Nanobody variants against a bacterial DUSAM domain-containing protein

Target sequence: MSEKIDWDPIRALARRVIREGAPLVLDDDVRALLRRTAREVGISDANAEQALSTEVGALELLRESSRRITDGSNRLMDALHRMYRHQKAGDFDSARQEMRDVLSVEVVPHYREVAEGQLEDLEDEP

Starting nanobody, numbered sequentially along the chain: QVQLQESGGGLVQPGGSLRLSCAASGFTIDDYSMSWVRQAPGEGREWVSYILRGAAPSYYADSVKGRFTIARDNVKNTLYLLMDSLKSDDTAVYYCARGRPGRLVAIDDEDVDVWGQGTQVTVSS

A model of the two together, with the target as the first chain:
């Protein structure tokens, strides 16, 4: 049974705090959300707890987690689009390279898993 | 049994906004790659946006990037396309499309197994 990732709550929090200027109120629910999201985007538990020890650190954790989600999404989706175009053109070396380029910089586990799965699927191609 | 039903099209002025909806029945949209595809009269199909199954990174064609937003509502089992800053070039029939099982992305007709009926968007002064 695989767990579904749901980043709607962290996106809503980031919109309220970062874009709309609301204060970051660190109640138990927000702390749990920030911890869970940090793990999902590849931030260690130790670094997340250190960040949560101060208001400034918690805000930076929110900003960095949000950045990883958005930047990783854009990077992966543009690369997947180029990879599939290369595949349909029969250029499997370039298709594989698109996924290797993602993996060279990507830290978000979910995005890495997608790229790794595509690279494995392409391994049987010429 | 599997159906996609688009709505929300219409006539708008340049600079206007529309929200297209695509209600899915017979399957769970979060389990599939879902796309918005448009076709203007006398032209080929253009994949304007798609969203992966699961945790949902989204793709946008350069022609709509920054102006259109694809969104999924799993409670309502509905796909949306939020269109802002509409231009006359956006005039087209907009189709909702489901990617074939096992496909991570749908980028052309062979990747699609279910099409909606389409909804007309007309951007005219």

All structures and binding outcomes described here come from a model, and none has been measured.

1. As for Y59->T, the binder is predicted to end up binding worse. In the starting design, Y59 in CDR2 lies against target M77 and H81 and forms a hydrogen bond with H81. Threonine keeps a hydroxyl but is much shorter, so it probably cannot cover the surface that the ring does. The model cannot place this candidate reliably on the target, and the start remains the best design so far.

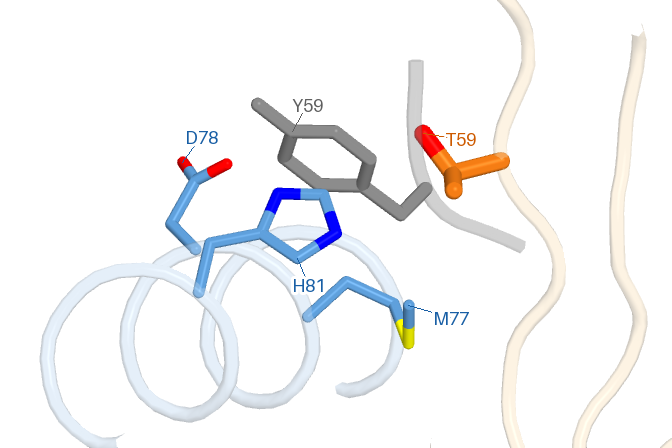
Y59->T beside target M77, D78 and H81, with the old side chain in gray, the new one in orange and the target residues in blue. These views use one predicted model apiece and draw its polar contacts as dashes; the text counts only contacts that most of the models share.

2. Once L104->V is made, the modelled interaction with the target is undermined. L104 in CDR3 rests against target L80 and Q118, both in helices. Valine is also hydrophobic, but it is a carbon shorter and branches closer to the backbone, so lost reach is a plausible cause. No dependable structure of the complex emerges to confirm this, and leucine stays.

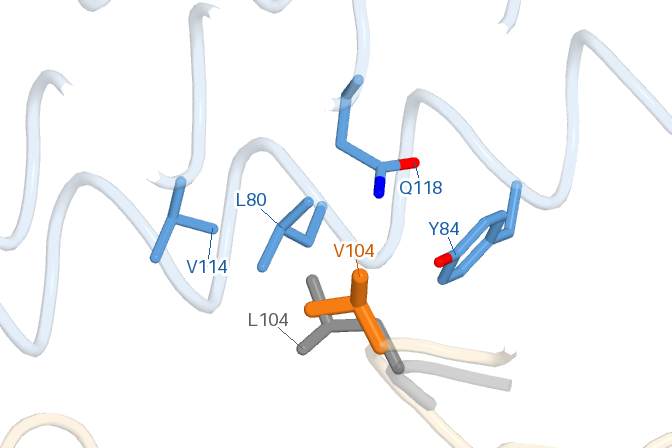
L104->V with target L80, Y84, V114 and Q118.

3. According to the prediction, D108->L makes the binder worse at holding the target. D108 in CDR3 lies against target K88 and forms a salt bridge with it. Leucine has a similar branched shape but no charge to pair with the lysine, which may explain the setback. The candidate's position on the target is uncertain, and the replacement is dropped.

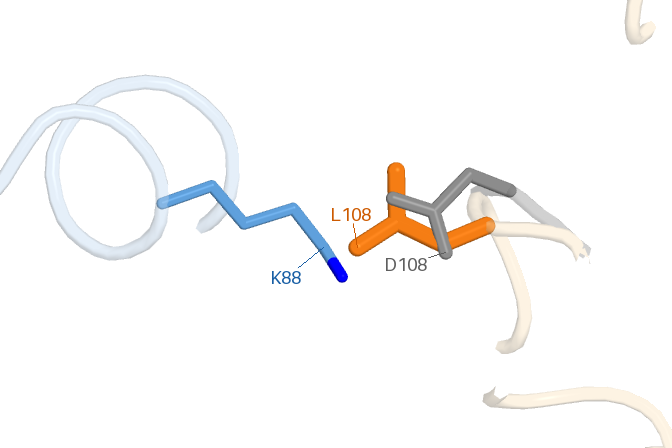
D108->L near target K88, with the variant laid onto the earlier design's pose.

4. With V105->I, the binder is expected to end up binding about as well as before. V105 in CDR3 touches target Y84, and the larger isoleucine also reaches target L80 and H81. The binder shifts, and the backbones of its G66 and L104 gain hydrogen bonds to target R19 and Y84, respectively. Meanwhile, binder Y50 and Y59 lose their hydrogen bonds to target H81, and Y59 no longer rests on that histidine. The gains and losses appear to cancel, and valine is kept.

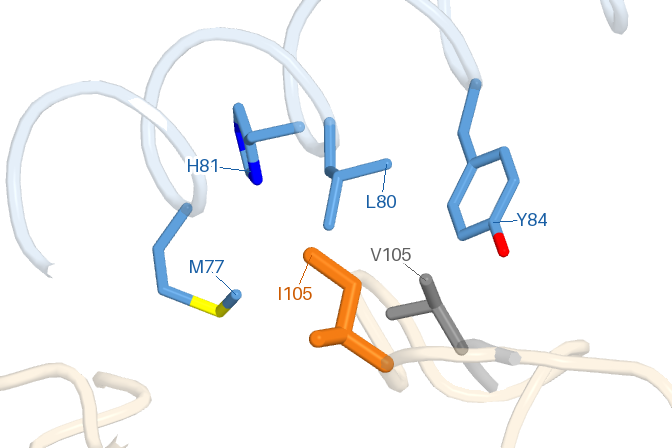
V105->I with target M77, L80, H81 and Y84.

5. Once Y50->P/A55->L is made, the computed interaction is weakened. Both positions are in CDR2, where Y50 contacts target M77 and hydrogen-bonds to target H81, while A55 sits against target I5 and H110. Proline removes the ring and hydroxyl and may distort the backbone, and leucine may be too bulky for the alanine's place. With no reliable placement of the binder and both replacements made together, the cause cannot be assigned to either. Neither is kept.

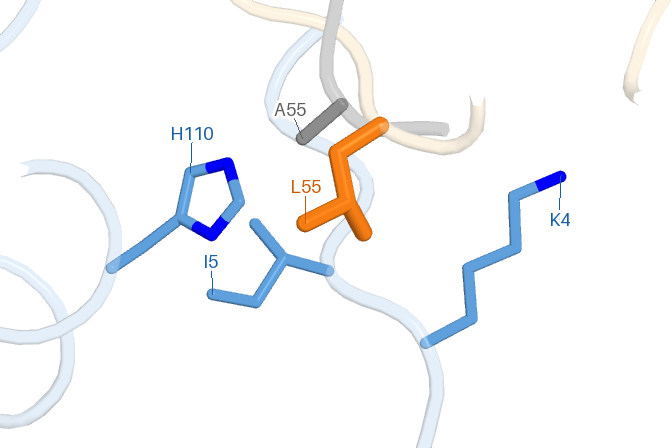
A55->L with target K4, I5 and H110.

6. According to the prediction, V105->L makes the binder no better or worse at holding the target. Leucine keeps the contact with target Y84 and adds target L80, but binder D111 loses its salt bridge to target K88. As with isoleucine, extra hydrophobic contact brings no net benefit, which suggests that this position accepts several aliphatic shapes. The start is still the best design so far.

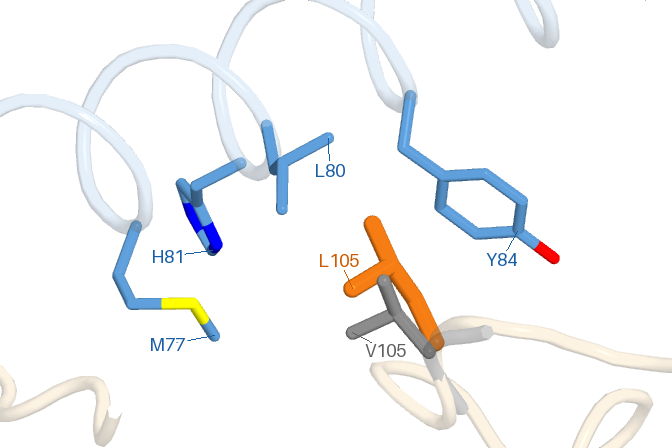
V105->L with target M77, L80, H81 and Y84.

7. As for Y59->S, the binder ends up binding worse in the model. Serine offers a hydroxyl but almost none of the surface that tyrosine lays against target M77 and H81. The new contacts cannot be read with confidence, though the agreement with threonine suggests that a hydroxyl on a short side chain is not enough. Tyrosine stays.

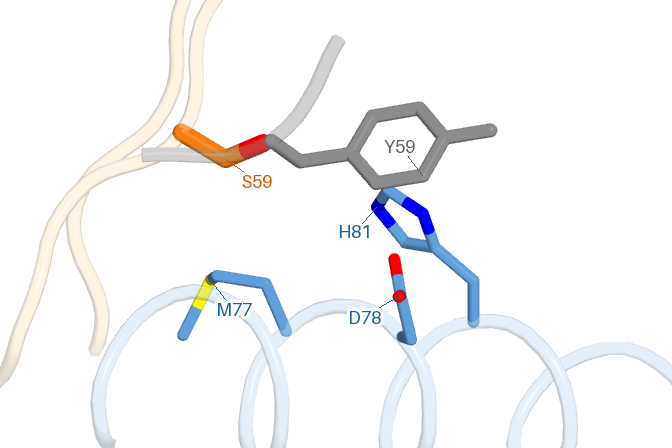
Y59->S with target M77, D78 and H81.

8. Once Y59->I is made, the predicted interaction is undermined. Isoleucine could in principle suit the nonpolar side chain of target M77, yet the model finds no convincing arrangement for the complex. Since polar and aliphatic replacements both fall short, the likely requirement is tyrosine's long, flat ring, which spans target M77 and H81. The replacement is not kept.

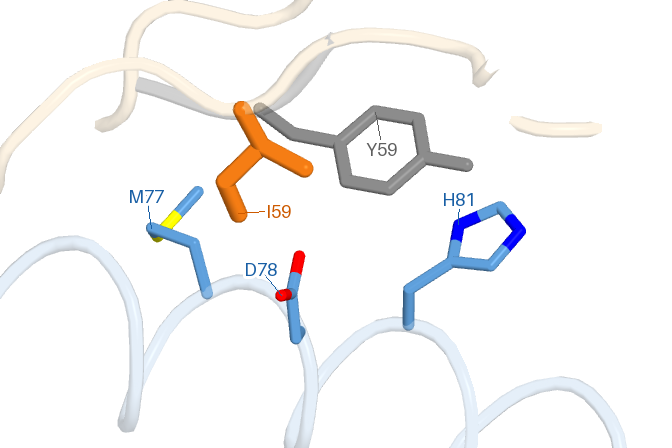
Y59->I near target M77, D78 and H81, with the variant laid onto the earlier design's pose.

9. According to the prediction, L52->Y/D108->Y leaves the binder worse at holding the target. L52 in CDR2 sits against target M77, where a tyrosine may be too large. At binder position 108, tyrosine removes the charge that pairs with target K88, as leucine does in candidate 3. Either replacement or both could be responsible, and the complex is too uncertain to tell. Both are dropped.

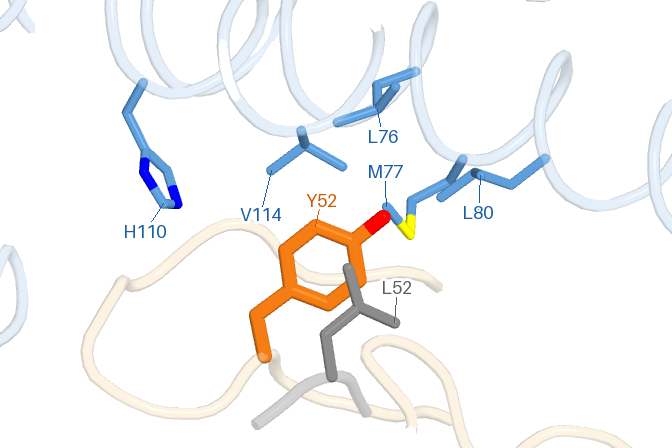
L52->Y with target L76, M77, L80, H110 and V114.

10. With A56->P, the binder is predicted to end up binding better. A56 in CDR2 only grazes target R11, whereas proline settles against I5 and W7 in a loop near the target's N-terminus. Proline rings often pair well with tryptophan, and the restricted backbone may also steady CDR2. The gain comes even though binder Y59 loses its hydrogen bond to target H81, which suggests that this bond is dispensable. This candidate becomes the best design so far.

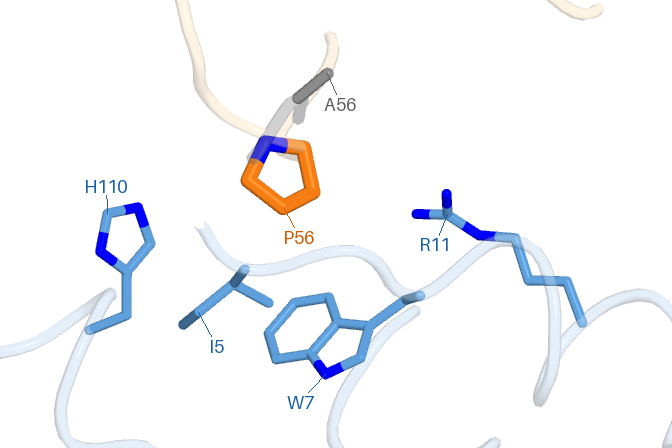
A56->P with target I5, W7, R11 and H110.

11. Once P57->L is added, the modelled interaction is strengthened. At this CDR2 position, leucine touches the same target residues as proline: S73, M77 and Y111. Its longer, more flexible side chain may fill that largely hydrophobic space more snugly. Elsewhere, binder E110 gains a salt bridge to target K88, which could also contribute, while binder P56 eases away from target I5. L57 is carried forward along with P56.

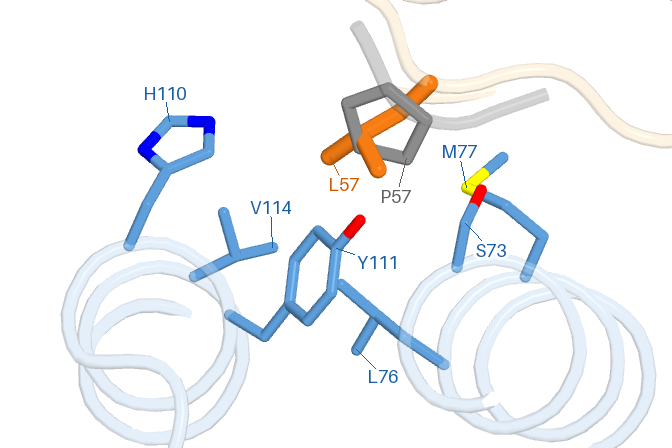
P57->L with target S73, L76, M77, H110, Y111 and V114.

12. According to the prediction, P56->H leaves the binder neither better nor worse at holding the target. In the best design so far, P56 only brushes target I5, W7 and R11. Histidine lies against W7 and R11 and hydrogen-bonds to the arginine. The contacts alone do not explain the lack of benefit, although an exposed hydrogen bond competes with water and proline's rigidity is given up. Proline is retained.

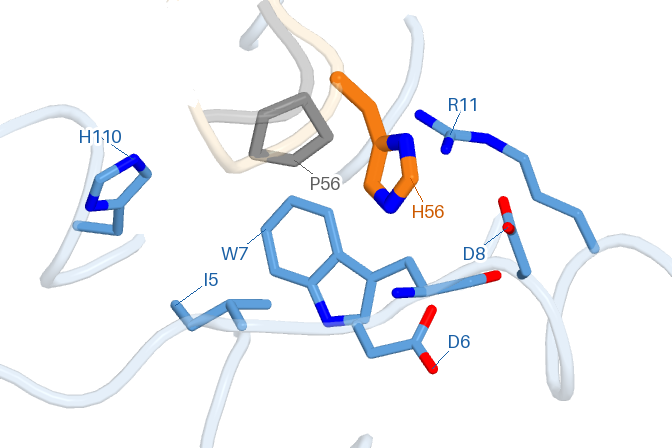
P56->H with target I5, D6, W7, D8, R11 and H110.

13. As for A55->S/V112->F, the binder is predicted to end up binding far better. A55 by now makes only glancing contact with target H110, while serine rests against it and forms a hydrogen bond with little added bulk. Binder position 112, in CDR3, has no lasting target contact as either valine or phenylalanine. Binder L52, P56 and D108 gain packing against target L80, I5 and Y84, respectively. Binder R103 no longer sits close to the like charge of target K88, and binder Y50 loses its hydrogen bond to target H81. Serine offers the more direct explanation, but phenylalanine may help by reshaping CDR3, so neither can take the credit alone. Both are carried forward.

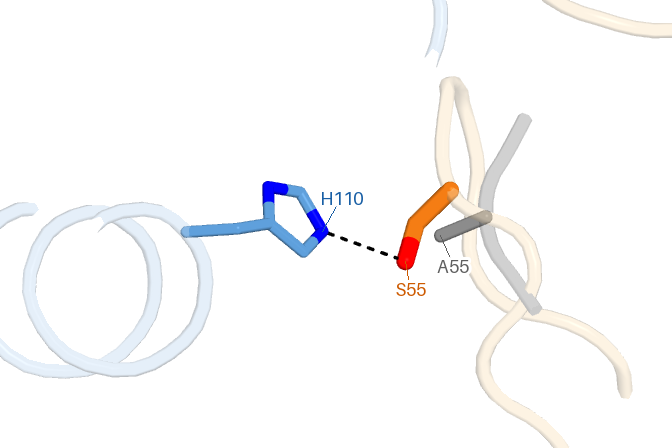
A55->S with target H110.

14. Once L52->I is made, the computed interaction is preserved at about the level of the best design so far. Leucine touches target M77 and L80, while its isomer keeps only M77. The contact with L80 from this position therefore seems to matter little, provided a similar hydrophobic side chain still meets the methionine. Leucine stays.

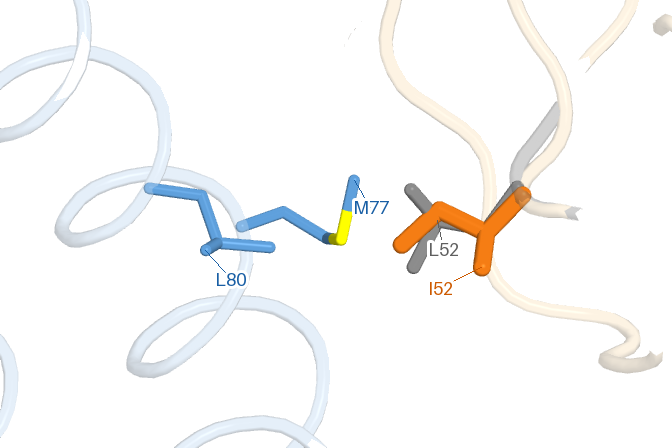
L52->I with target M77 and L80.

15. According to the prediction, Y50->A/L104->V makes the binder far worse at holding the target. Alanine loses the tyrosine's contact with target M77 and finds no stable partner. Valine gives up target L80 and Q118, making a backbone hydrogen bond to target Y84 instead. The binder shifts, so that its L52, Y59 and V105 come away from target L80, H81 and Y84, respectively. New contacts from binder S58, R103 and V105 to target S73, Y84 and M77 apparently do not compensate. L104->V is already unfavorable alone in candidate 2, and losing the ring probably adds to the damage, though Y50->A is not tested separately. Neither is kept.

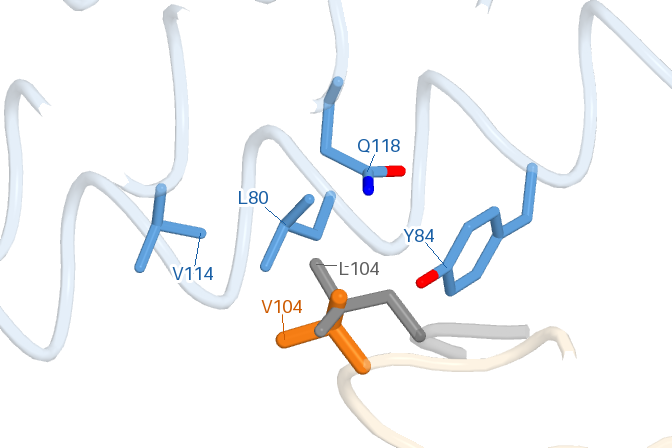
L104->V with target L80, Y84, V114 and Q118.

The best design overall is candidate 13, which carries A55->S/A56->P/P57->L/V112->F. It is predicted to bind far better than the start, and its interface is modelled with confidence.

Final sequence: QVQLQESGGGLVQPGGSLRLSCAASGFTIDDYSMSWVRQAPGEGREWVSYILRGSPLSYYADSVKGRFTIARDNVKNTLYLLMDSLKSDDTAVYYCARGRPGRLVAIDDEDFDVWGQGTQVTVSS

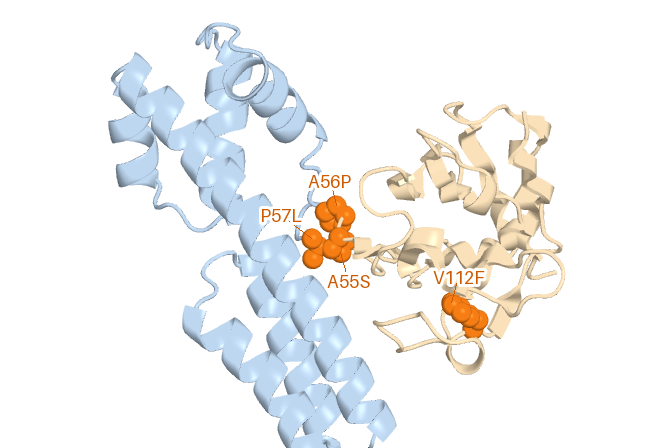
The whole final complex, with the target in pale blue, the binder in pale orange and the side chains that differ from the start as orange spheres.

The predictions favor a binder that covers the target's helical surface around M77, L80 and Y84 with aromatic and aliphatic side chains. In CDR2, Y50, L52, L57 and Y59 gather around target M77. Position 59 does best with tyrosine, position 57 prefers leucine to proline, and position 52 accepts leucine or isoleucine. Proline at binder position 56 faces the target's N-terminal loop, and histidine does about as well there. A small hydrogen-bonding serine at binder position 55 appears to suit target H110, although its benefit is seen only together with binder F112.

In CDR3, the predictions favor leucine at 104 to reach target L80 and Q118, and valine, isoleucine or leucine at 105 against target Y84. Acidic side chains appear to suit the neighboring surface: in the final design, binder D108 and D111 hydrogen-bond to target Y84, which binder I107 also touches, and binder E110 pairs with target K88. In CDR1, D30 pairs with target K4.

The predictions argue against smaller, nonaromatic side chains at binder position 59, shortening L104 and replacing D108 with a hydrophobic residue. Removing Y50 and adding much bulk at 52 or 55 also look unfavorable, though that evidence comes only from paired replacements.